Reshaping a nanobody against an XRE-family transcriptional regulator

The surface covered by this nanobody was a patch of helices and connecting loops on an actinomycete transcriptional regulator with an XRE-family helix-turn-helix domain. It ran from a helix end bearing an arginine to a stretch carrying an aspartate and a glutamate. All structures and effects on binding described here were computed from modelled interfaces, and none was measured.

Target sequence: MADAPSPALSPEETGVDGLSQFGARVREFRKARGLTQHQLAETAGIDRKTINRIENTRYSPTLTNVFAIADALEIPANKLL

Starting nanobody: QVQLQESGGGLVQPGGSLRLSCAASGSTSDISFIGWYRQVPGKERELVATISKRGRKNFADSARGRFTISRGNAKNTVYLQMNNLKPEDTAVYYCWSLSRSDYDGRTWGQGTQVTVSS

Here is the predicted structure of the unmutated complex.
């Protein structure tokens, strides 16, 4: 008899808490590397205001944003998710 | 773990140059970012320059155009070339590295004094 399968995701994992965690991770990885938001934005090819909004959970990043930020930080994208 | 040893600090006149070296040992293949911070007594450490594993360089505004950062052969040594030095560059300079791709693998050297004075 097999155990019941675990749910794929809880509501919190797909909602605002997920955006908050993403923004926090971007900030922490950026600060650990000694980068300003401006420097991260330049490297990622993303507007500086958009980086600020992403970090403060004021903007939902696109997948393109996620991959560009991960590449600029030189980490696998899954470290941000 | 990574150990960092700075050298090359000293006293220099305004307009002069210094080259700081940072020798890394231990688990150096895990270093993702390495560079330099500086600290004036009573103030927080501030970024000077970093170089990533892929060779991307970043500089504080105060250093841009005057300082360069590079890696030596085998990438276990990092150099900070400081040109056109000013009295406000006087500080303890710390080598700094980030091990692994996570944000919790940071290591600091013990620091080297740079004094720019006439």
């Amino acid at each position: 008899m097999a155990d019941a399968p675990s749910p794929a995701l809880s509501p919190e994992e797909t909602g605002v808490d997920g955006l908050s965690q993403f923004g926090a991770r971007v900030r922490e990885f950026r600060k650990a590397r000694g980068l300003t938001q401006h420097q991260l934005a330049e490297t990622a090819g993303i507007d500086r205001k958009t980086i600020n909004r992403i970090e403060n959970t004021r903007y939902s990043p696109t997948l393109t944003n996620v991959f560009a930020i991960a590449d600029a930080l030189e980490i696998p994208a899954n470290k941000l998710l | 773990q990574v150990q960092l040893q700075e050298s090359g600090g000293g006293l220099v006149q305004p307009g002069g140059s210094l080259r700081l070296s940072c020798a890394a040992s231990g688990s150096t293949s895990d270093i993702s970012f390495i560079g330099w911070y500086r600290q004036v007594p009573g103030k927080e450490r501030e970024l000077v320059a970093t170089i990533s594993k892929r060779g991307r360089k970043n500089f504080a505004d105060s250093a841009r155009g005057r300082f360069t950062i590079s890696r030596g052969n085998a990438k276990n040594t990092v150099y900070l070339q400081m040109n056109n030095l000013k009295p406000e560059d006087t500080a303890v300079y710390y080598c700094w590295s980030l091990s692994r791709s996570d944000y919790d693998g940071r290591t600091w050297g013990q620091g080297t004094q740079v004094t720019v004075s006439s």

Residues are numbered sequentially along each chain, not by an antibody scheme. At the start, the binder's F33 in CDR1 and its W96 and L98 in CDR3 lay against target R33, while its Y103 covered target E28 and F29. In CDR2, the binder's R54 and R56 faced the acidic target residues D71 and E74. Each mutant was made from, and compared with, the best design so far, called the parent. All substitutions are in the binder.

Binding with L98I and R100W, both in CDR3, was predicted to improve. R100 had only grazed target R33, whereas W100 packed against target P76 and hydrogen-bonded to R33 through its backbone. I98 kept contact with target A32 but left R33, and the binder's F33 gained target L35. An indole suits a proline ring, and removing a positive charge near an arginine may also have helped. This mutant became the parent.

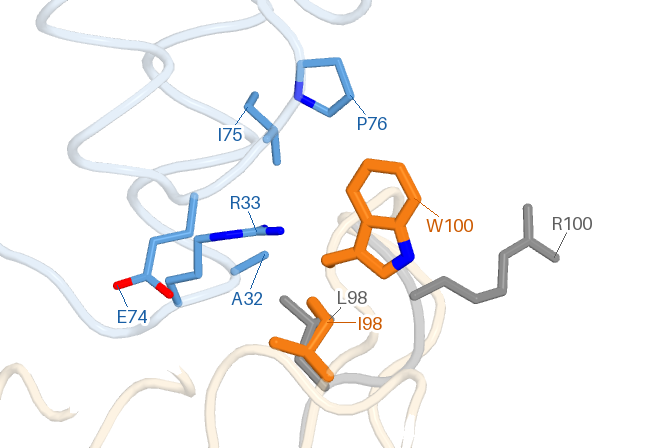
R100W and L98I near target A32, R33 and P76, with old side chains in gray, new ones in orange and target residues in blue. In every panel, a dashed line is a polar contact in that particular model; the text follows the consensus of the predictions, so the two can differ.

Under I98V and D102S, modelled binding was essentially unaffected. The smaller valine packed on target R33 instead of A32. Serine lost the backbone hydrogen bond from D102 to target R33 and merely brushed target F29, which suggested that this bond was dispensable here. The parent was kept.

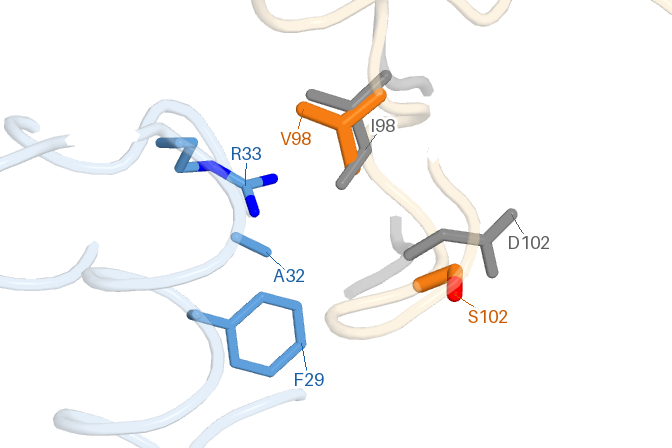
I98V and D102S beside target F29, A32 and R33.

Predicted affinity for the R56N, F59N and D102M mutant went down. R56 had rested on target T43, formed salt bridges with D71 and E74, and hydrogen-bonded to the D71 backbone; the short, neutral asparagine hardly reached this site. The backbone hydrogen bonds from binder position 59 to target Q39 and from 102 to target R33 also vanished. Any of these losses could have contributed, and the mutant was discarded.

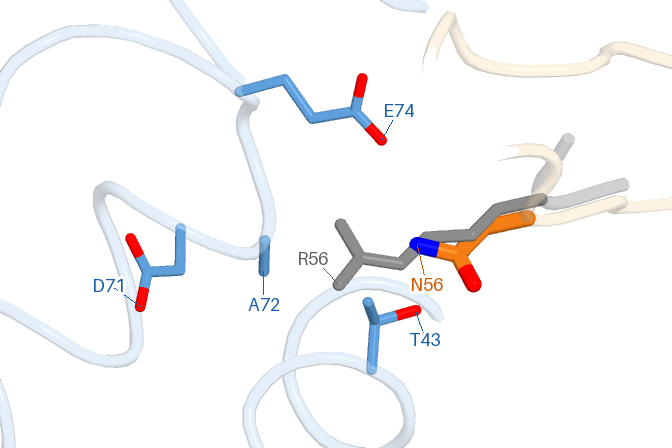
R56N with target T43, D71 and E74.

Binding with F33Y and D102P was predicted to worsen greatly. Tyrosine kept the phenylalanine's packing and added contact with target L73 and a hydrogen bond to the target A72 backbone. Proline packed on target F29 but gave up the bond to R33, and the binder's Y103 lost F29. These contacts did not explain so large a fall, although proline may have strained CDR3. The parent stayed.

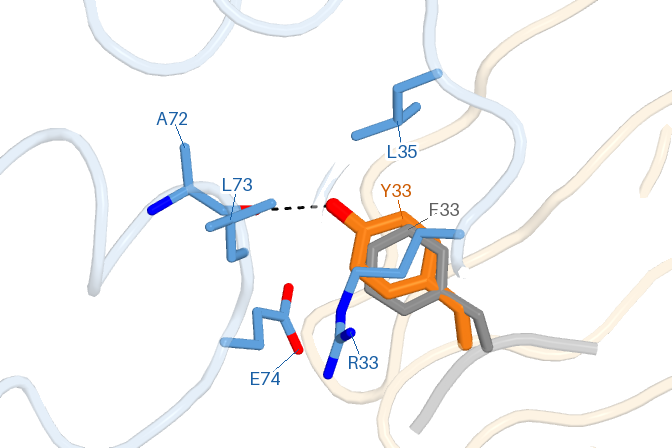
F33Y among target R33, L35, A72, L73 and E74.

Under I98M and R106Y, computed binding was far worse, and the mutant was set aside. In the parent, I98 had packed on target A32 and R106 had lightly touched it. The mutant could not be placed reliably on the target, so its contacts were unknown. A longer methionine and a bulky ring may have crowded this helix end.

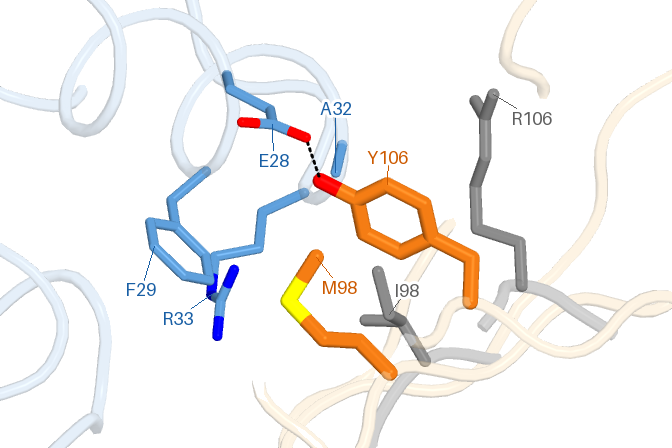
I98M and R106Y near target E28, F29, A32 and R33.

Predicted affinity for the S32N, S101T and Y103I mutant went up. The binder's S32 had only skimmed target R33 and E74, but N32 hydrogen-bonded to the backbone of target L73 and E74. Its longer reach and amide group offered the likeliest explanation, though it was not tested alone. T101 remained at the margin near target K79, and I103 covered target E28 and F29 as tyrosine had. This became the new parent.

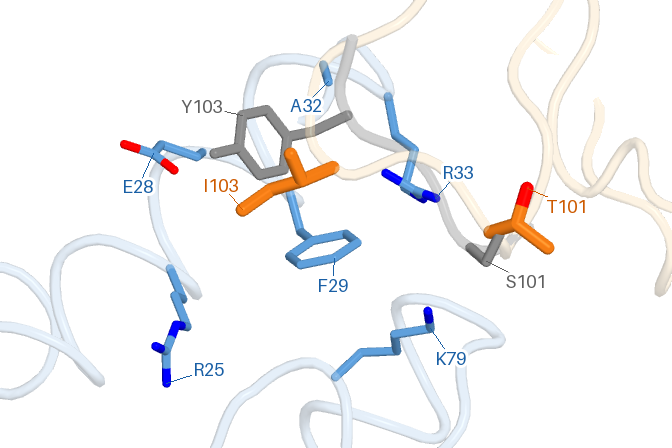
Y103I and S101T with target E28, F29 and K79.

Binding with W96F and R106H, both in CDR3, was predicted to worsen sharply. The smaller phenylalanine lost the tryptophan's packing on target R33. R106 had by now been hydrogen-bonding to the backbone of target K31 and A32, and histidine reached only A32. Although the binder's R54 gained a salt bridge with target E74, its N32, F33 and K53 lost contacts with target L73, L35 and E74, respectively. The disturbance thus appeared to spread beyond CDR3, and the parent was retained.

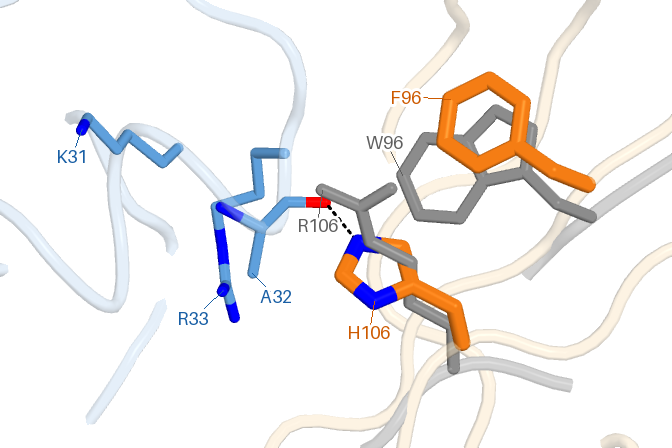
R106H and W96F beside target K31, A32 and R33.

Under N32R and F33Y in CDR1, modelled binding was much worse. No dependable complex emerged, and the parent stood. N32 had bonded to the target backbone, while F33 had packed on target R33, L35 and L73. A long, positive side chain beside the target's arginine was a plausible liability, but F33Y had also appeared in an earlier steep decline.

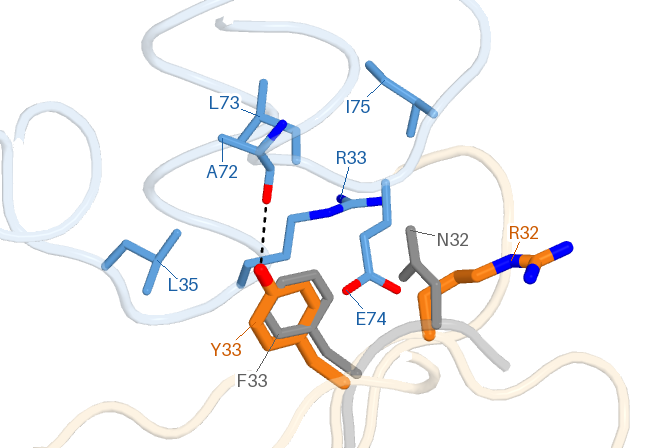
F33Y and N32R with target R33, L35, L73 and E74.

Predicted affinity for the K53R, W96F and R106H mutant fell a long way, with no trustworthy binding mode. The parent's K53 had bonded to target E74 through its backbone, which arginine could in principle also do. Since the other two substitutions had already fared badly together, little could be inferred about K53R. The mutant was dropped.

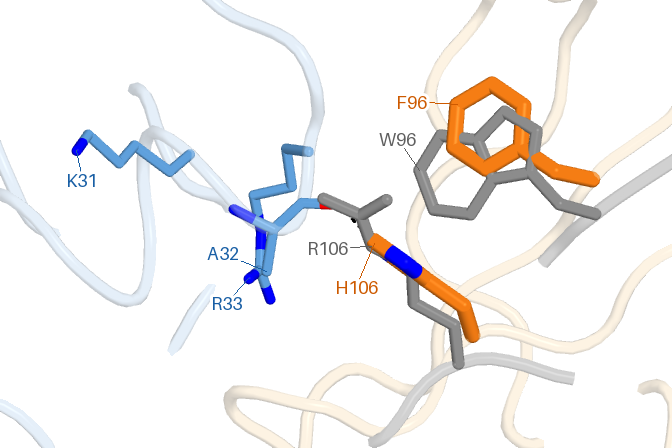
R106H and W96F near target K31, A32 and R33.

Binding with F33N, R56Y and I98V was predicted to worsen severely, and the model found no convincing placement. Valine had been tolerated earlier, so suspicion fell on the others. Asparagine removed the ring that had lain on target R33, L35 and L73, and tyrosine removed a positive charge facing target D71 and E74. The parent was unchanged.

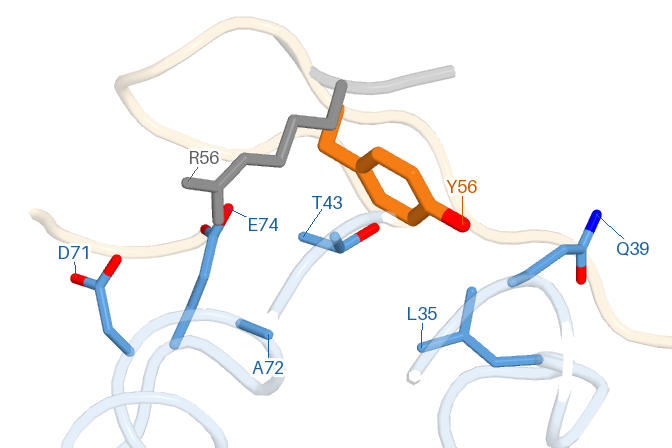
R56Y with target T43, D71 and E74.

Under D102T and I103E, computed binding was worse. T102 made no lasting contact, and E103 kept target F29 but left target E28, perhaps repelled by its like charge. The binder's I98 and S99 also lost their contacts with target R33, and its N32 lost the bond to target L73. This pair was not carried forward.

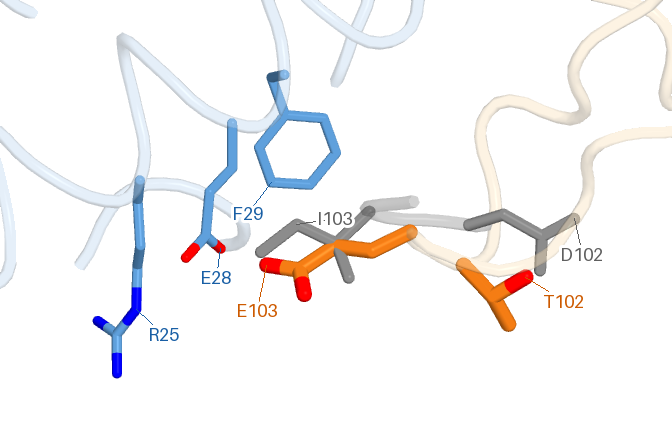
I103E and D102T near target R25, E28 and F29.

Predicted affinity for the W96R and T101I mutant dropped steeply, and its position on the target was unresolved. T101 had been peripheral, but W96 had packed on target R33. Aromatic rings pair well with arginine, so exchanging this one for another positive charge was the more probable cause. The parent was kept.

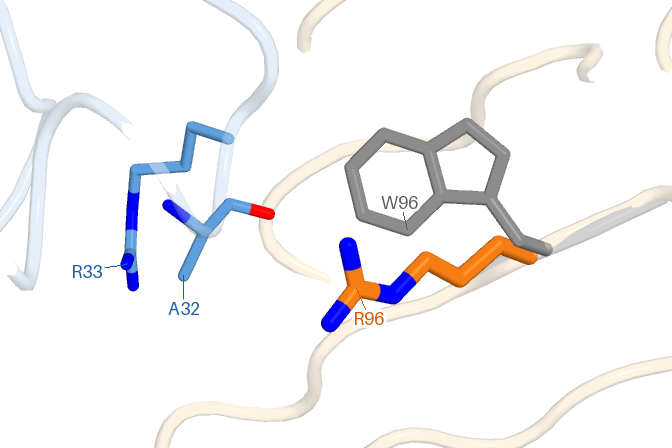
W96R beside target A32 and R33, with the mutant laid onto the parent's pose.

Binding with R56Y, I98L and I103Y was predicted to worsen greatly, again without a credible complex, and the mutant was rejected. The last two substitutions restored starting residues that had packed on target A32 and R33 and on E28 and F29. That pointed toward the uncharged tyrosine at the acidic patch, although undoing earlier changes may have added to the loss.

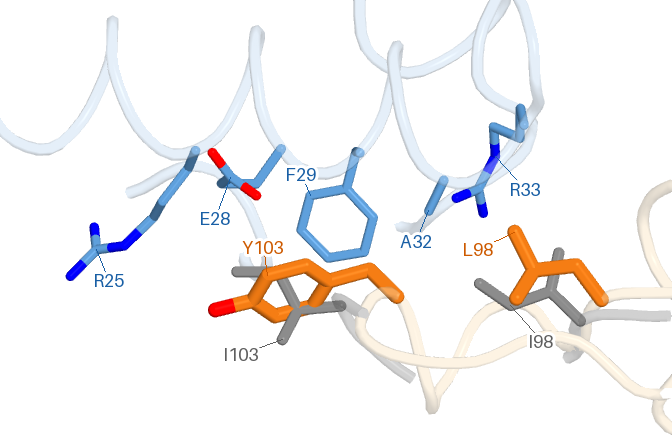
I103Y and I98L with target E28, F29, A32 and R33.

Under N32E and T101R, modelled binding was far worse, and no reliable contacts could be read. Glutamate cannot donate hydrogen bonds as N32 had to the backbone of target L73 and E74, and it brought negative charge near E74. Arginine likewise brought positive charge near target K79. Either mismatch might have been responsible, and the parent remained.

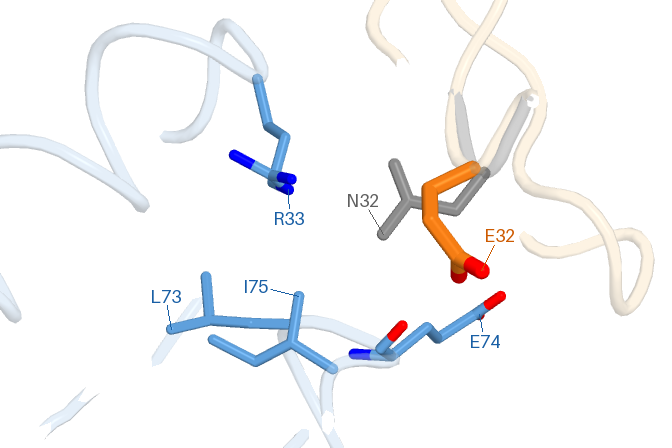
N32E near target R33, L73 and E74, with the mutant superimposed on the parent's pose.

Predicted affinity for the F33W and W100Y mutant went down markedly. The binder's W33 still packed on target R33 and L35 and hydrogen-bonded to the L73 backbone, but its N32 lost the bond to that same residue. Y100 only grazed the area around target P76, whereas W100 had packed on P76 and K79. Each site seemed sensitive to ring size, though the effects could not be separated. Neither substitution was kept.

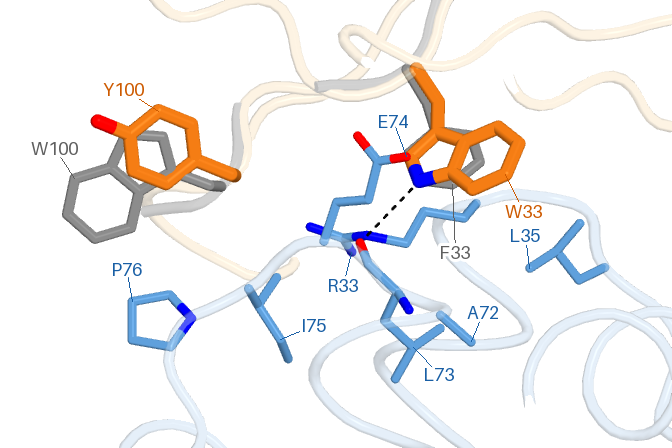
F33W and W100Y among target R33, L35, L73, E74 and P76.

Binding with S99T and T101Y in CDR3 was predicted to improve. T99 kept the serine's backbone hydrogen bond to target R33, and Y101, like threonine, made only glancing contact with target K79. The contacts did not account for the gain, which may have reflected a steadier loop. This mutant became the parent.

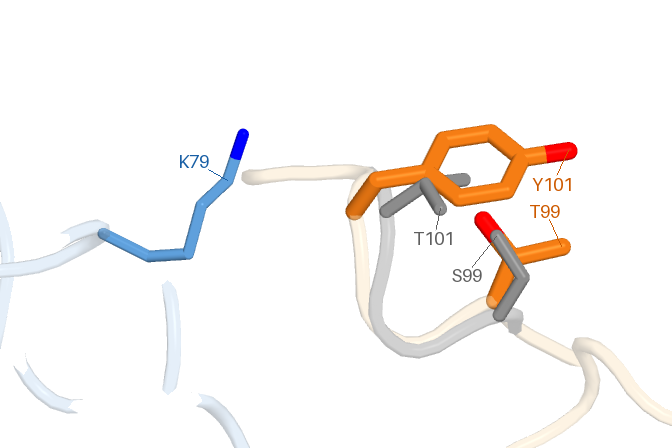
S99T and T101Y with target K79.

Under R56K and F59W in CDR2, computed binding was about the same. W59 preserved the backbone hydrogen bond to target Q39. K56 still packed on target T43 but lost the arginine's salt bridges and hydrogen bond at D71 and E74. A nearby positive charge may therefore have sufficed, unless tryptophan offset a loss. The parent was retained.

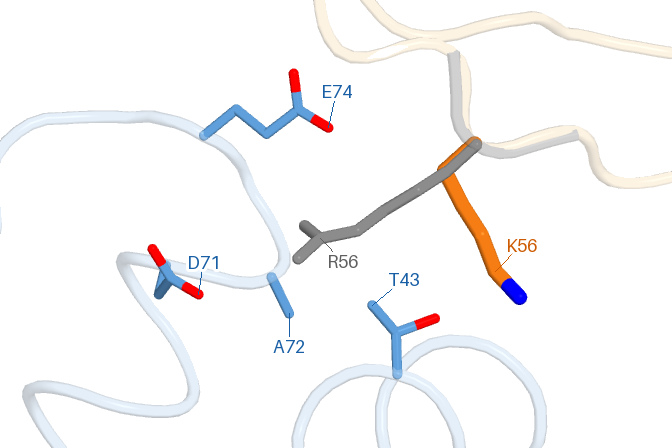
R56K beside target T43, D71 and E74.

The best design overall carried S32N, L98I, S99T, R100W, T101Y and Y103I. Its interface was modelled with confidence, and it was predicted to bind far better than the starting nanobody.

Final nanobody: QVQLQESGGGLVQPGGSLRLSCAASGSTSDINFIGWYRQVPGKERELVATISKRGRKNFADSARGRFTISRGNAKNTVYLQMNNLKPEDTAVYYCWSITWYDIDGRTWGQGTQVTVSS

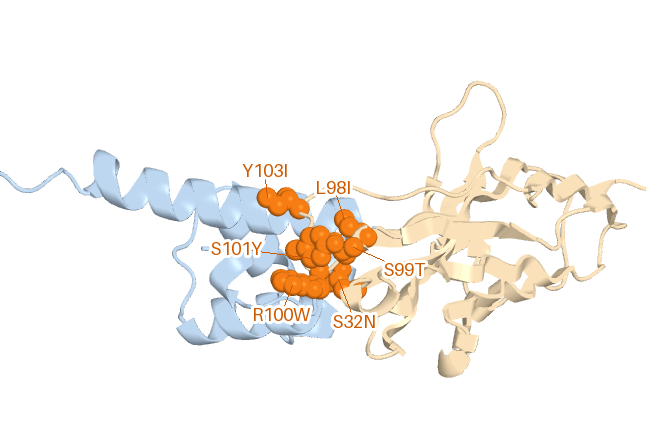
The final complex, with the target in pale blue, the binder in pale orange and side chains that differ from the start as orange spheres.

Because substitutions always came in groups, the preferences at single positions remained inferences. The predictions favored surrounding target R33 and its neighbours with the binder's F33 and W96, a compact branched residue at 98, and backbone hydrogen bonds from CDR3. They favored tryptophan at binder position 100 against target P76 and K79, and a nonpolar residue at 103 over target E28 and F29. At the target's acidic stretch, they favored asparagine at binder position 32 to bond with the L73 and E74 backbone, and a positive side chain at 56. The binder's R54, never varied, also anchored there, and its T99 and Y101 were favored as a pair.

The predictions argued against resizing or replacing the rings at binder positions 33, 96 and 100, putting a charge at 32, neutralizing 56, placing proline at 102, or exchanging R106 for a ring. Mutants that set like charges near target E28, R33, E74 or K79 were also predicted to bind less well.